# Fitting a minibinder to a bacterial nucleotide pyrophosphohydrolase

The target, a bacterial nucleotide pyrophosphohydrolase: MKGIYNGKDYFELEALVESWSEDRGILDKATPMAQALKTLEETTELCVAVNSEDRIEIIDSIGDILVTLIIQCQLQDLKIEQCLESAYKVIAKRKGKMINGQFVKEESLPEGMVAGDDIPDDYRMD

The starting minibinder, 83 residues long: QSVDELKKEIEGLLPEFKAEVPEETYETGKRILDMLLYLADEINNSGLSEAEKQARLDVVRTHMRILIVIIKALIAEAKAANQ

Predicted complex (target, then binder):
Amino acid sequence: MKGIYNGKDYFELEALVESWSEDRGILDKATPMAQALKTLEETTELCVAVNSEDRIEIIDSIGDILVTLIIQCQLQDLKIEQCLESAYKVIAKRKGKMINGQFVKEESLPEGMVAGDDIPDDYRMD
Amino acid sequence: QSVDELKKEIEGLLPEFKAEVPEETYETGKRILDMLLYLADEINNSGLSEAEKQARLDVVRTHMRILIVIIKALIAEAKAANQ
Repeated sequence: MKGIYNGKDYFELEALVESWSEDRGILDKATPMAQALKTLEETTELCVAVNSEDRIEIIDSIGDILVTLIIQCQLQDLKIEQCLESAYKVIAKRKGKMINGQFVKEESLPEGMVAGDDIPDDYRMD
Repeated sequence: QSVDELKKEIEGLLPEFKAEVPEETYETGKRILDMLLYLADEINNSGLSEAEKQARLDVVRTHMRILIVIIKALIAEAKAANQ
């Protein structure tokens, strides 16, 4: 079933979170390591929510993780889009071929063999 | 390393953690520990196979090991700031 969402777009929400953190004085008080602890807290909450199959708490936990990551980016003088693009450049290069039941990356293929876009669904990002 | 062994290690860090870091930071770390112990209890009391229980407890233990690393780093940060 495909999710449909018609509320605020991501960039509007990102800007609201950034303004919120500034207004609360969070950036003056937090350190990068203390903010990493907040991320661990929210991933722990997600684990609890997944274990209990609590959809409301899953939604809240996923959102809270994003908030902690946006704030970490502010502390590091980064934009979260920059970080996501860096990760995507890595995963976008994952081409290869199934050989003997194993996915072999393109750079590991025998010379003359052509990689394709035939990555099995069960080999998507974990 | 069992959940109980990791619990003891974290609890051994808590007095210094409480003394050195801001109250909110201490409370965050304590809450993480409490949630991880709650989750371990839920897994242990579940109807899952032993293999499935251990796979999920591996997630708990991994989070506990990460918590230890972060607590130690925050204590060291706080001590350095007081020099």

The site is a helical stretch of the target, with nonpolar M33, A34, L37 and L40 at one end, E41, T44 and E45 in the middle, and C47, V48 and N51 beyond. The binder meets it with helices 2 and 3. All structures and binding effects here are model predictions, and experiments might disagree.

Each mutant is built on, and compared with, the best design so far: the reference. Residues belong to the binder unless marked as the target's.

## The middle and ends of the site

Q: R31 forms salt bridges with target E41 and E45, L36 touches target T44, and R56 grazes target N51. Is R31Q/L36I/R56K predicted to bind more strongly or more weakly?

A: More weakly, so the starting design remains the reference. K56 hydrogen-bonds to target N51 and I36 keeps its contact, but neutral Q31 loses both salt bridges, the likeliest cost.

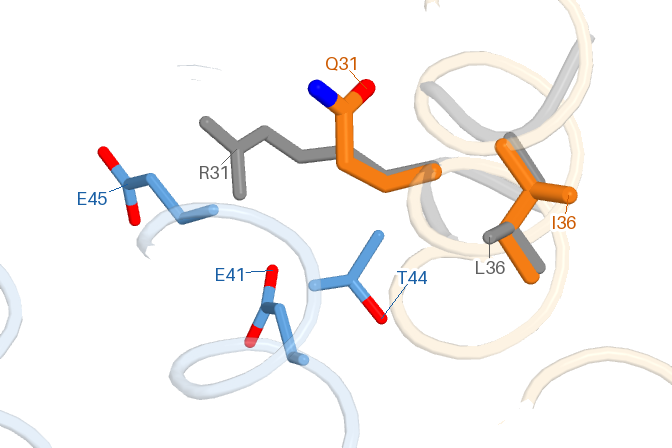
R31Q and L36I by target E41, T44 and E45, with old side chains gray, new ones orange and target residues blue. In every panel, a dashed line is a polar contact in that particular model; the discussion ignores those that don't recur across predictions.

Q: I32 contacts target L37, L40 and E41; L39, target C47 and N51; I70, target M33, L37 and L40. In a word or two, what is the predicted effect of I32L/L39V/I70R?

A: Very negative. No reliable bound structure emerges. Burying arginine's charge among nonpolar side chains is a plausible cause.

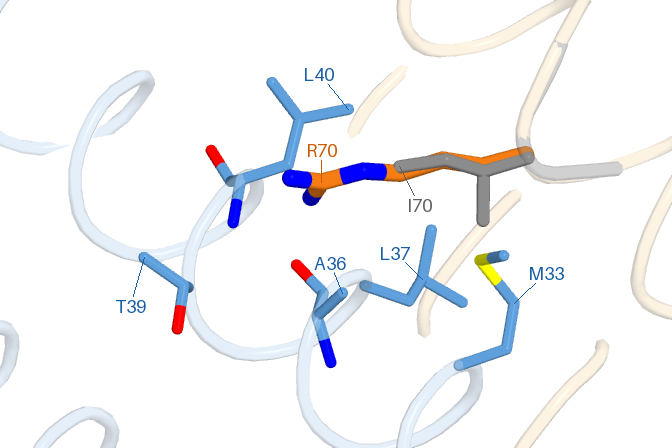
I70R, overlaid on the reference pose, by target M33, L37 and L40.

Q: T28 rests on target L37 and E41, L39 on target C47 and N51, and L67 on target L40. Is T28S/L39E/L67M likely to harm binding?

A: Yes, badly, and the predicted placement is uncertain. E39 may be poorly suited to the uncharged patch that leucine covered.

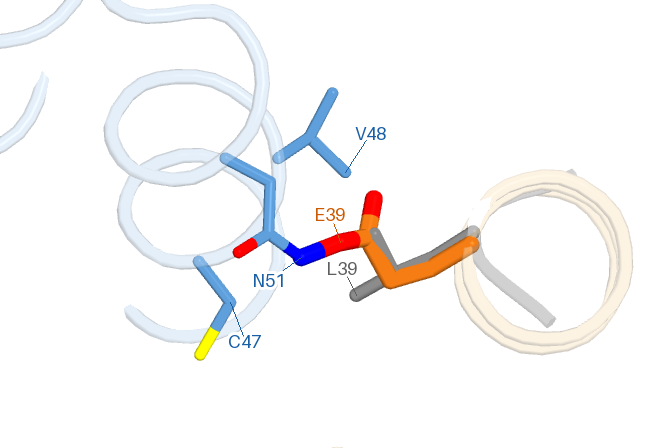
L39E by target C47, V48 and N51.

## The glutamates and the nonpolar patch

Q: M35 lies against target T44 and E45, R56 grazes target N51, and H63 touches target L40 and T44. Does M35R/R56K/H63L make the binder less sticky?

A: No, it is predicted to be stickier, and becomes the reference. R35 takes over the salt bridge to target E45 from R31 and reaches target V48. K56 hydrogen-bonds to target N51, and L63 meets target C47. Any of these may help, apparently outweighing R31's new proximity to the like-charged target K38.

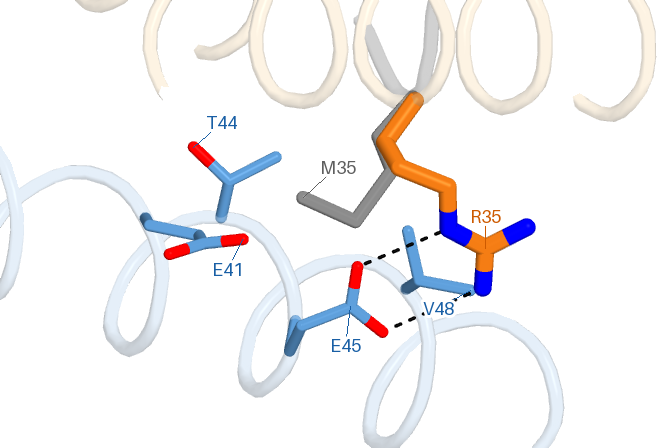
M35R by target E41, T44, E45 and V48.

Q: T28 and I32 both touch target L37 and E41, with I32 also on target L40, while I70 covers target M33 and L37. How would you summarise T28V/I32E/I70Y?

A: Greatly reduced predicted binding, without a dependable pose. E32 would put a negative charge beside target E41, and tyrosine may crowd position 70.

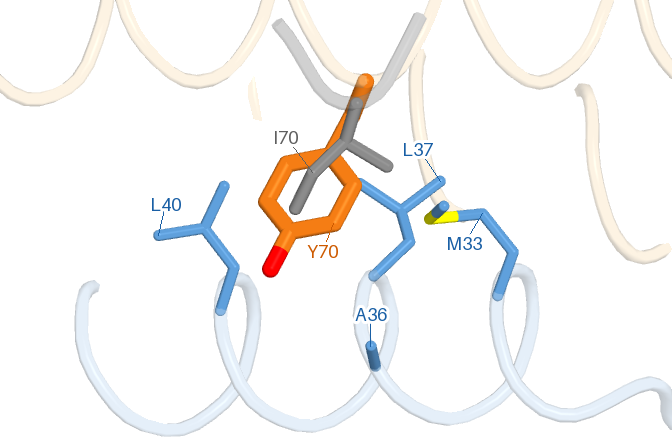
I70Y by target M33, A36, L37 and L40.

Q: R31 pairs with target E41, I70 covers target M33 and L37, and L74 sits on target M33 and A34. Is R31K/I70V/L74F worth making?

A: Probably not; binding is predicted to fall. K31 keeps the salt bridge and F74 touches target M33 and L37, but V70 hardly reaches the target, and L67 and A73 lose their contacts. Looser nonpolar packing may be responsible.

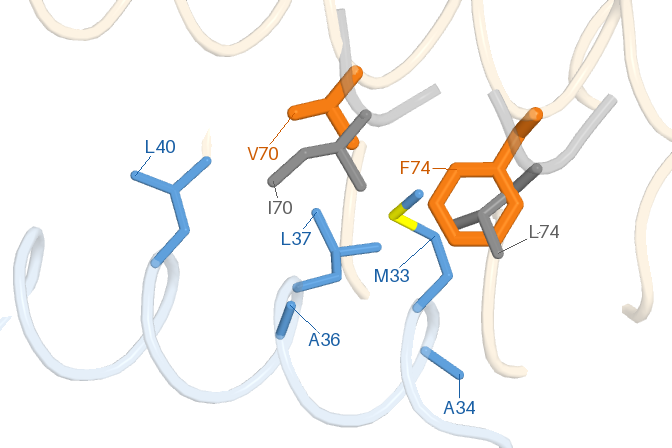
L74F and I70V by target M33, A34, L37 and L40.

Q: I32 touches target L37, L40 and E41, K56 hydrogen-bonds to target N51, and E77 brushes target M33. Would you expect I32V/K56P/E77D to bind more strongly or more weakly?

A: Much more weakly, the model says. V32 loses target L37, P56 loses the hydrogen bond, and R35 loses its salt bridge. Proline, which lacks a backbone NH, may also distort helix 3.

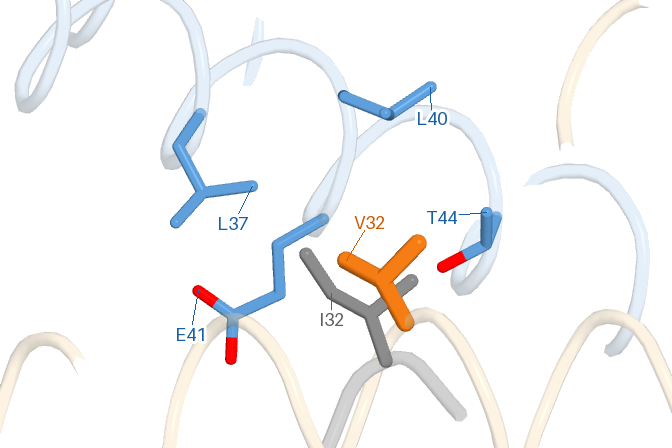
I32V by target L37, L40, E41 and T44.

Q: F17 grazes target L37, R35 pairs with target E45 and touches target V48, and K56 bonds to target N51. What is the modelled effect of F17Y/R35M/K56R?

A: Negative. Y17 and R56 preserve the old contacts, while M35 lies on target T44 and E45 without a salt bridge. R31 resumes that pairing, yet the mutant falls short, suggesting that position 35 is a better place to make it.

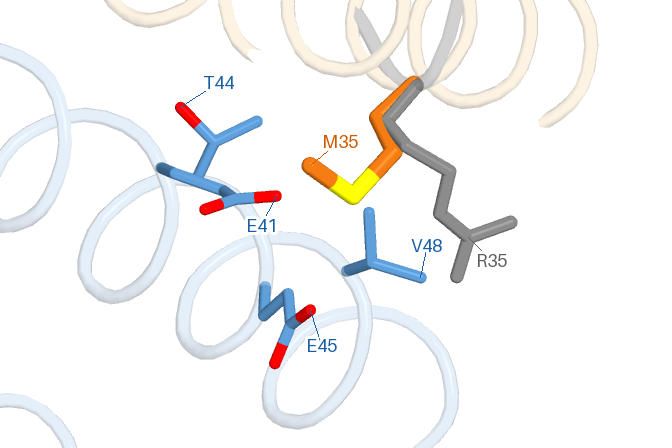
R35M by target E41, T44, E45 and V48.

## Around target L37 and L40

Q: T25 skims target A34 and L37, I32 contacts target L37, L40 and E41, and E77 brushes target M33. Is T25I/I32M/E77R likely to be harmful?

A: Yes, a large loss is predicted. I25 gains target A34, but M32 loses target L37, R77 makes no lasting contact, and L67 and A73 disengage. Perhaps the helices sit less snugly.

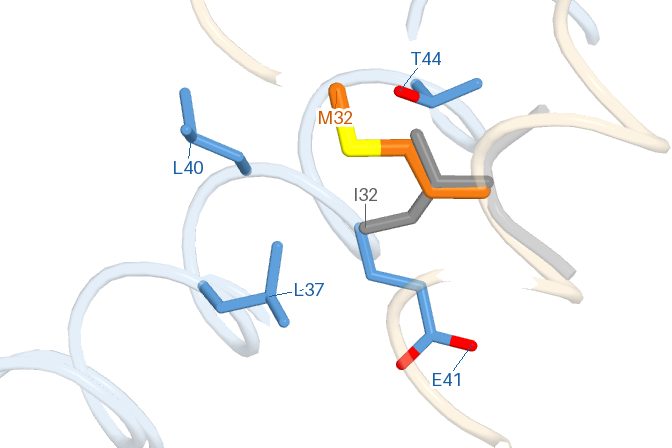
I32M by target L37, L40, E41 and T44.

Q: I32 touches target L37, L40 and E41, the binder's own L37 has no stable target contact, and K56 bonds to target N51. Does I32T/L37V/K56R make the binder less sticky?

A: No, it is predicted to be about equally sticky, and the reference stays. T32 keeps target L40 and E41, R56 keeps the hydrogen bond, and T28 picks up target K38. Position 32's contact with target L37 therefore seems dispensable.

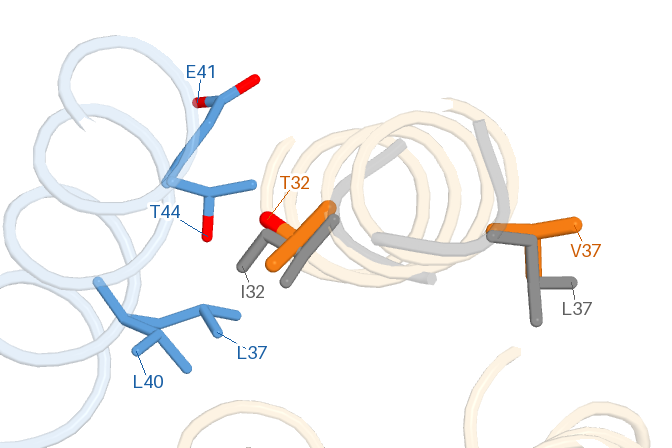
I32T and binder L37V, with target L37, L40, E41 and T44.

Q: R31 pairs with target E41, I32 sits on target L37, L40 and E41, and L74 on target M33 and A34. What does R31N/I32Y/L74W mean for binding?

A: A steep predicted drop, with no trustworthy complex. Two bulky rings may not fit, and asparagine cannot form a salt bridge.

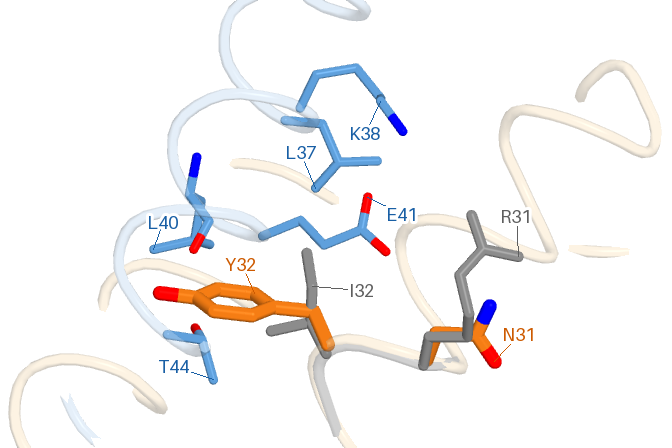
I32Y and R31N, overlaid on the reference pose, by target L37, K38, L40 and E41.

Q: I32 touches target L37, L40 and E41, I70 covers target M33 and L37, and E77 brushes target M33. Is I32V/I70V/E77L worth a try?

A: Probably not; predicted binding falls sharply. V32 loses target L37, and V70 loses target M33, which L77 now touches. These modest shifts do not explain so large a drop.

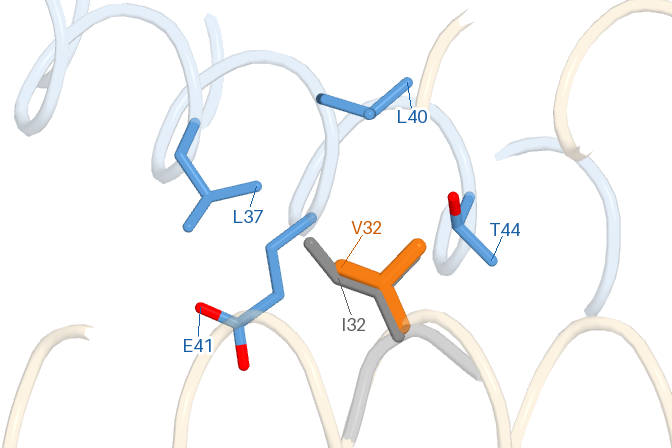
I32V by target L37, L40, E41 and T44.

## Target T44 and its surroundings

Q: R35 engages target E45 and V48, L36 touches target T44, and Y38 rests on target V48. Is R35K/L36F/Y38L a stronger or weaker binder?

A: Far weaker, as computed. K35 keeps the salt bridge and F36 adds target L40, but neither K35 nor L38 reaches target V48. Uncovering that valine, or crowding position 36, could be the cost.

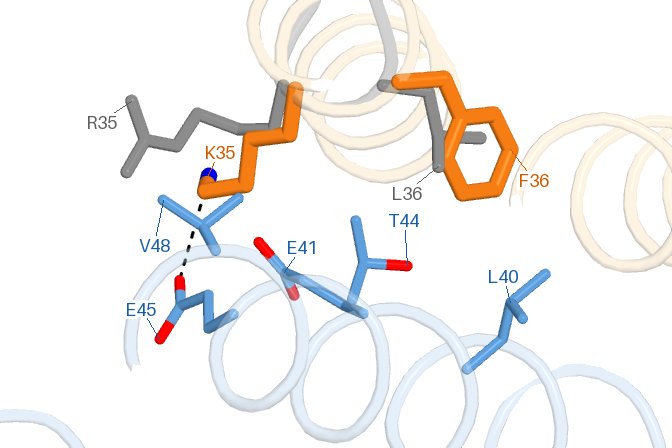
R35K and L36F by target L40, E41, T44, E45 and V48.

Q: I32 contacts target L37, L40 and E41, while E42 grazes target N51 and E77 target M33. Briefly, what is the predicted effect of I32K/E42Q/E77V?

A: Strongly negative, with no convincing pose. Although target E41 is close, lysine at 32 may be too long and too charged to sit against the target's leucines.

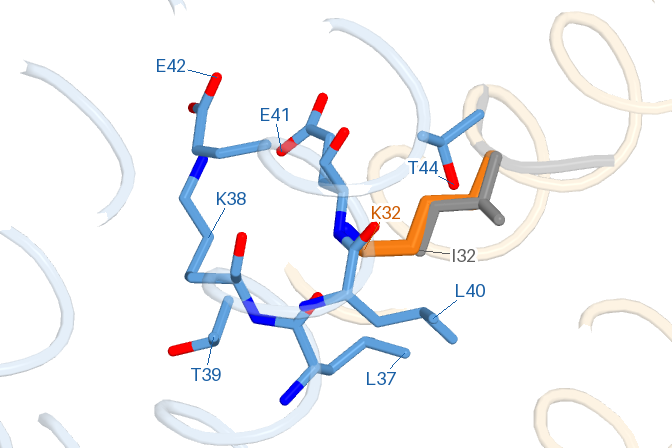
I32K, overlaid on the reference pose, by target L37, L40, E41 and T44.

Q: I32 touches target L37, L40 and E41, L36 touches target T44, and E52 has no lasting target contact. Is I32T/L36Q/E52R likely to hurt binding?

A: No, it is predicted to help, and becomes the reference. T32 keeps target L40 and E41, R52 stays out of contact, and Q36 both touches and hydrogen-bonds to target T44. I32T appeared earlier in a neutral mutant, so pairing an amide with the threonine hydroxyl is a plausible, though unisolated, source of the gain.

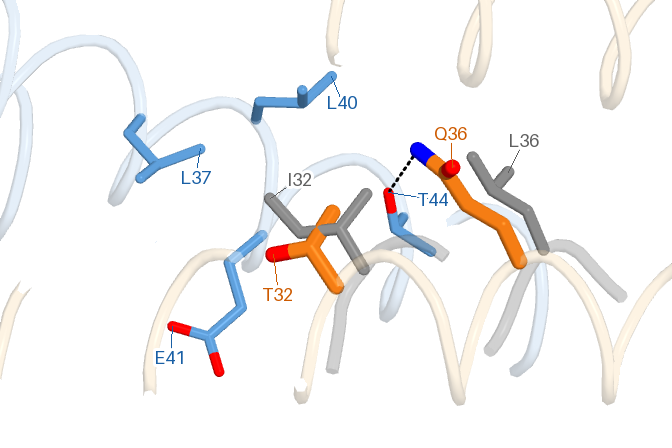
I32T and L36Q by target L37, L40, E41 and T44.

Q: T25 skims target A34 and L37, R31 pairs with target E41, and Q36 bonds to target T44. Does T25I/R31H/Q36R make the binder less sticky?

A: Yes, much less in the prediction, which finds no secure placement. Mostly neutral histidine is a poor salt-bridge partner, and arginine may overfill position 36.

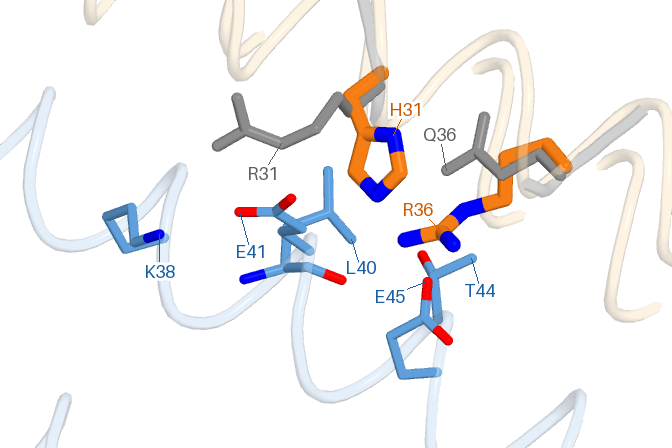
Q36R and R31H, overlaid on the reference pose, by target L40, E41, T44 and E45.

Q: F17 grazes target L37, R31 pairs with target E41, and L74 sits on target M33 and A34. How would you sum up F17W/R31K/L74F?

A: Reduced predicted binding. W17 settles on target L37, and K31 and F74 keep those contacts, but A73 loses target M33. That also happened in the earlier R31K/L74F-containing mutant, so the ring may nudge helix 3 away.

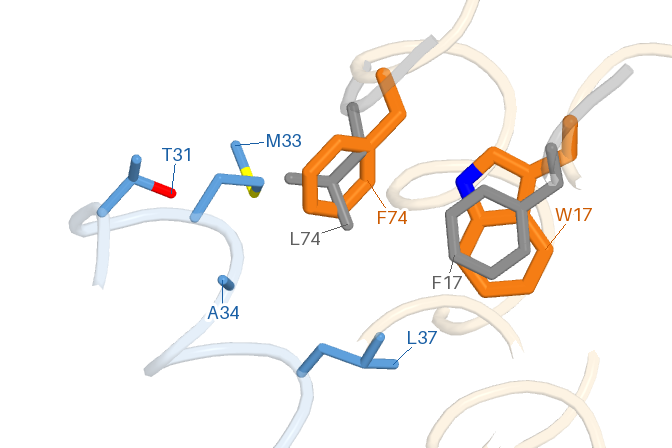
L74F and F17W by target T31, M33, A34 and L37.

Q: Q36 bonds to target T44, L67 touches target L40, and A73 touches target M33. Is Q36H/L67R/A73F worth making?

A: Probably not; predicted binding drops steeply and the pose is unresolved. Charge against target L40 and a ring replacing alanine are both suspects.

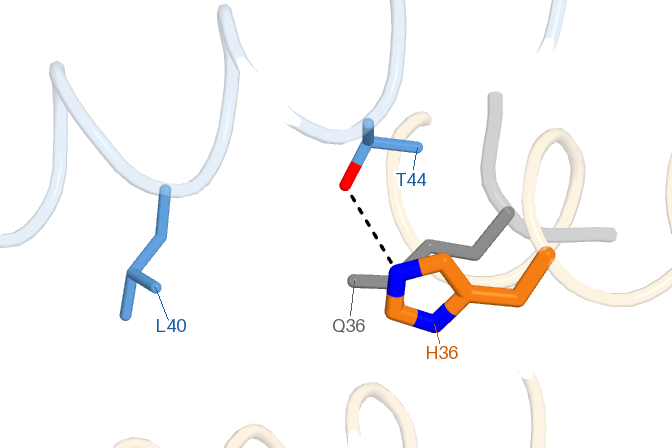
Q36H by target L40 and T44.

## What this target wants

The best design carries I32T/M35R/L36Q/E52R/R56K/H63L. It is predicted to bind far better than the start, with a confidently modelled interface.

Its sequence: QSVDELKKEIEGLLPEFKAEVPEETYETGKRTLDRQLYLADEINNSGLSEARKQAKLDVVRTLMRILIVIIKALIAEAKAANQ

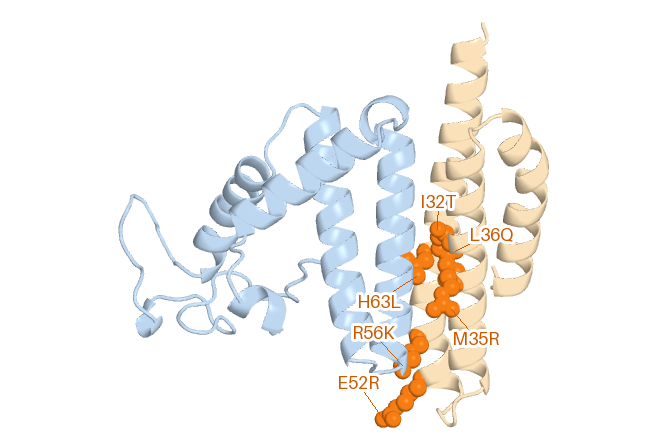
The final complex, with the target pale blue, the binder pale orange and side chains that differ from the start as orange spheres.

Because mutations came in threes, single-position preferences are inferences. The predictions favor nonpolar I66, L67, I70, A73 and L74 over target M33, A34, L37 and L40, with Y38, L39 and L63 covering target C47 and V48.

In between, they favor arginines at 31 and 35 for target E41 and E45, compact threonine or isoleucine at 32, and glutamine at 36 for target T44. Lysine or arginine at 56 can hydrogen-bond to target N51.

They argue against charges at 32, 39, 67 and 70, aromatic rings at 32, 36, 70, 73 and 74, valine at 32 or 70, and proline in helix 3.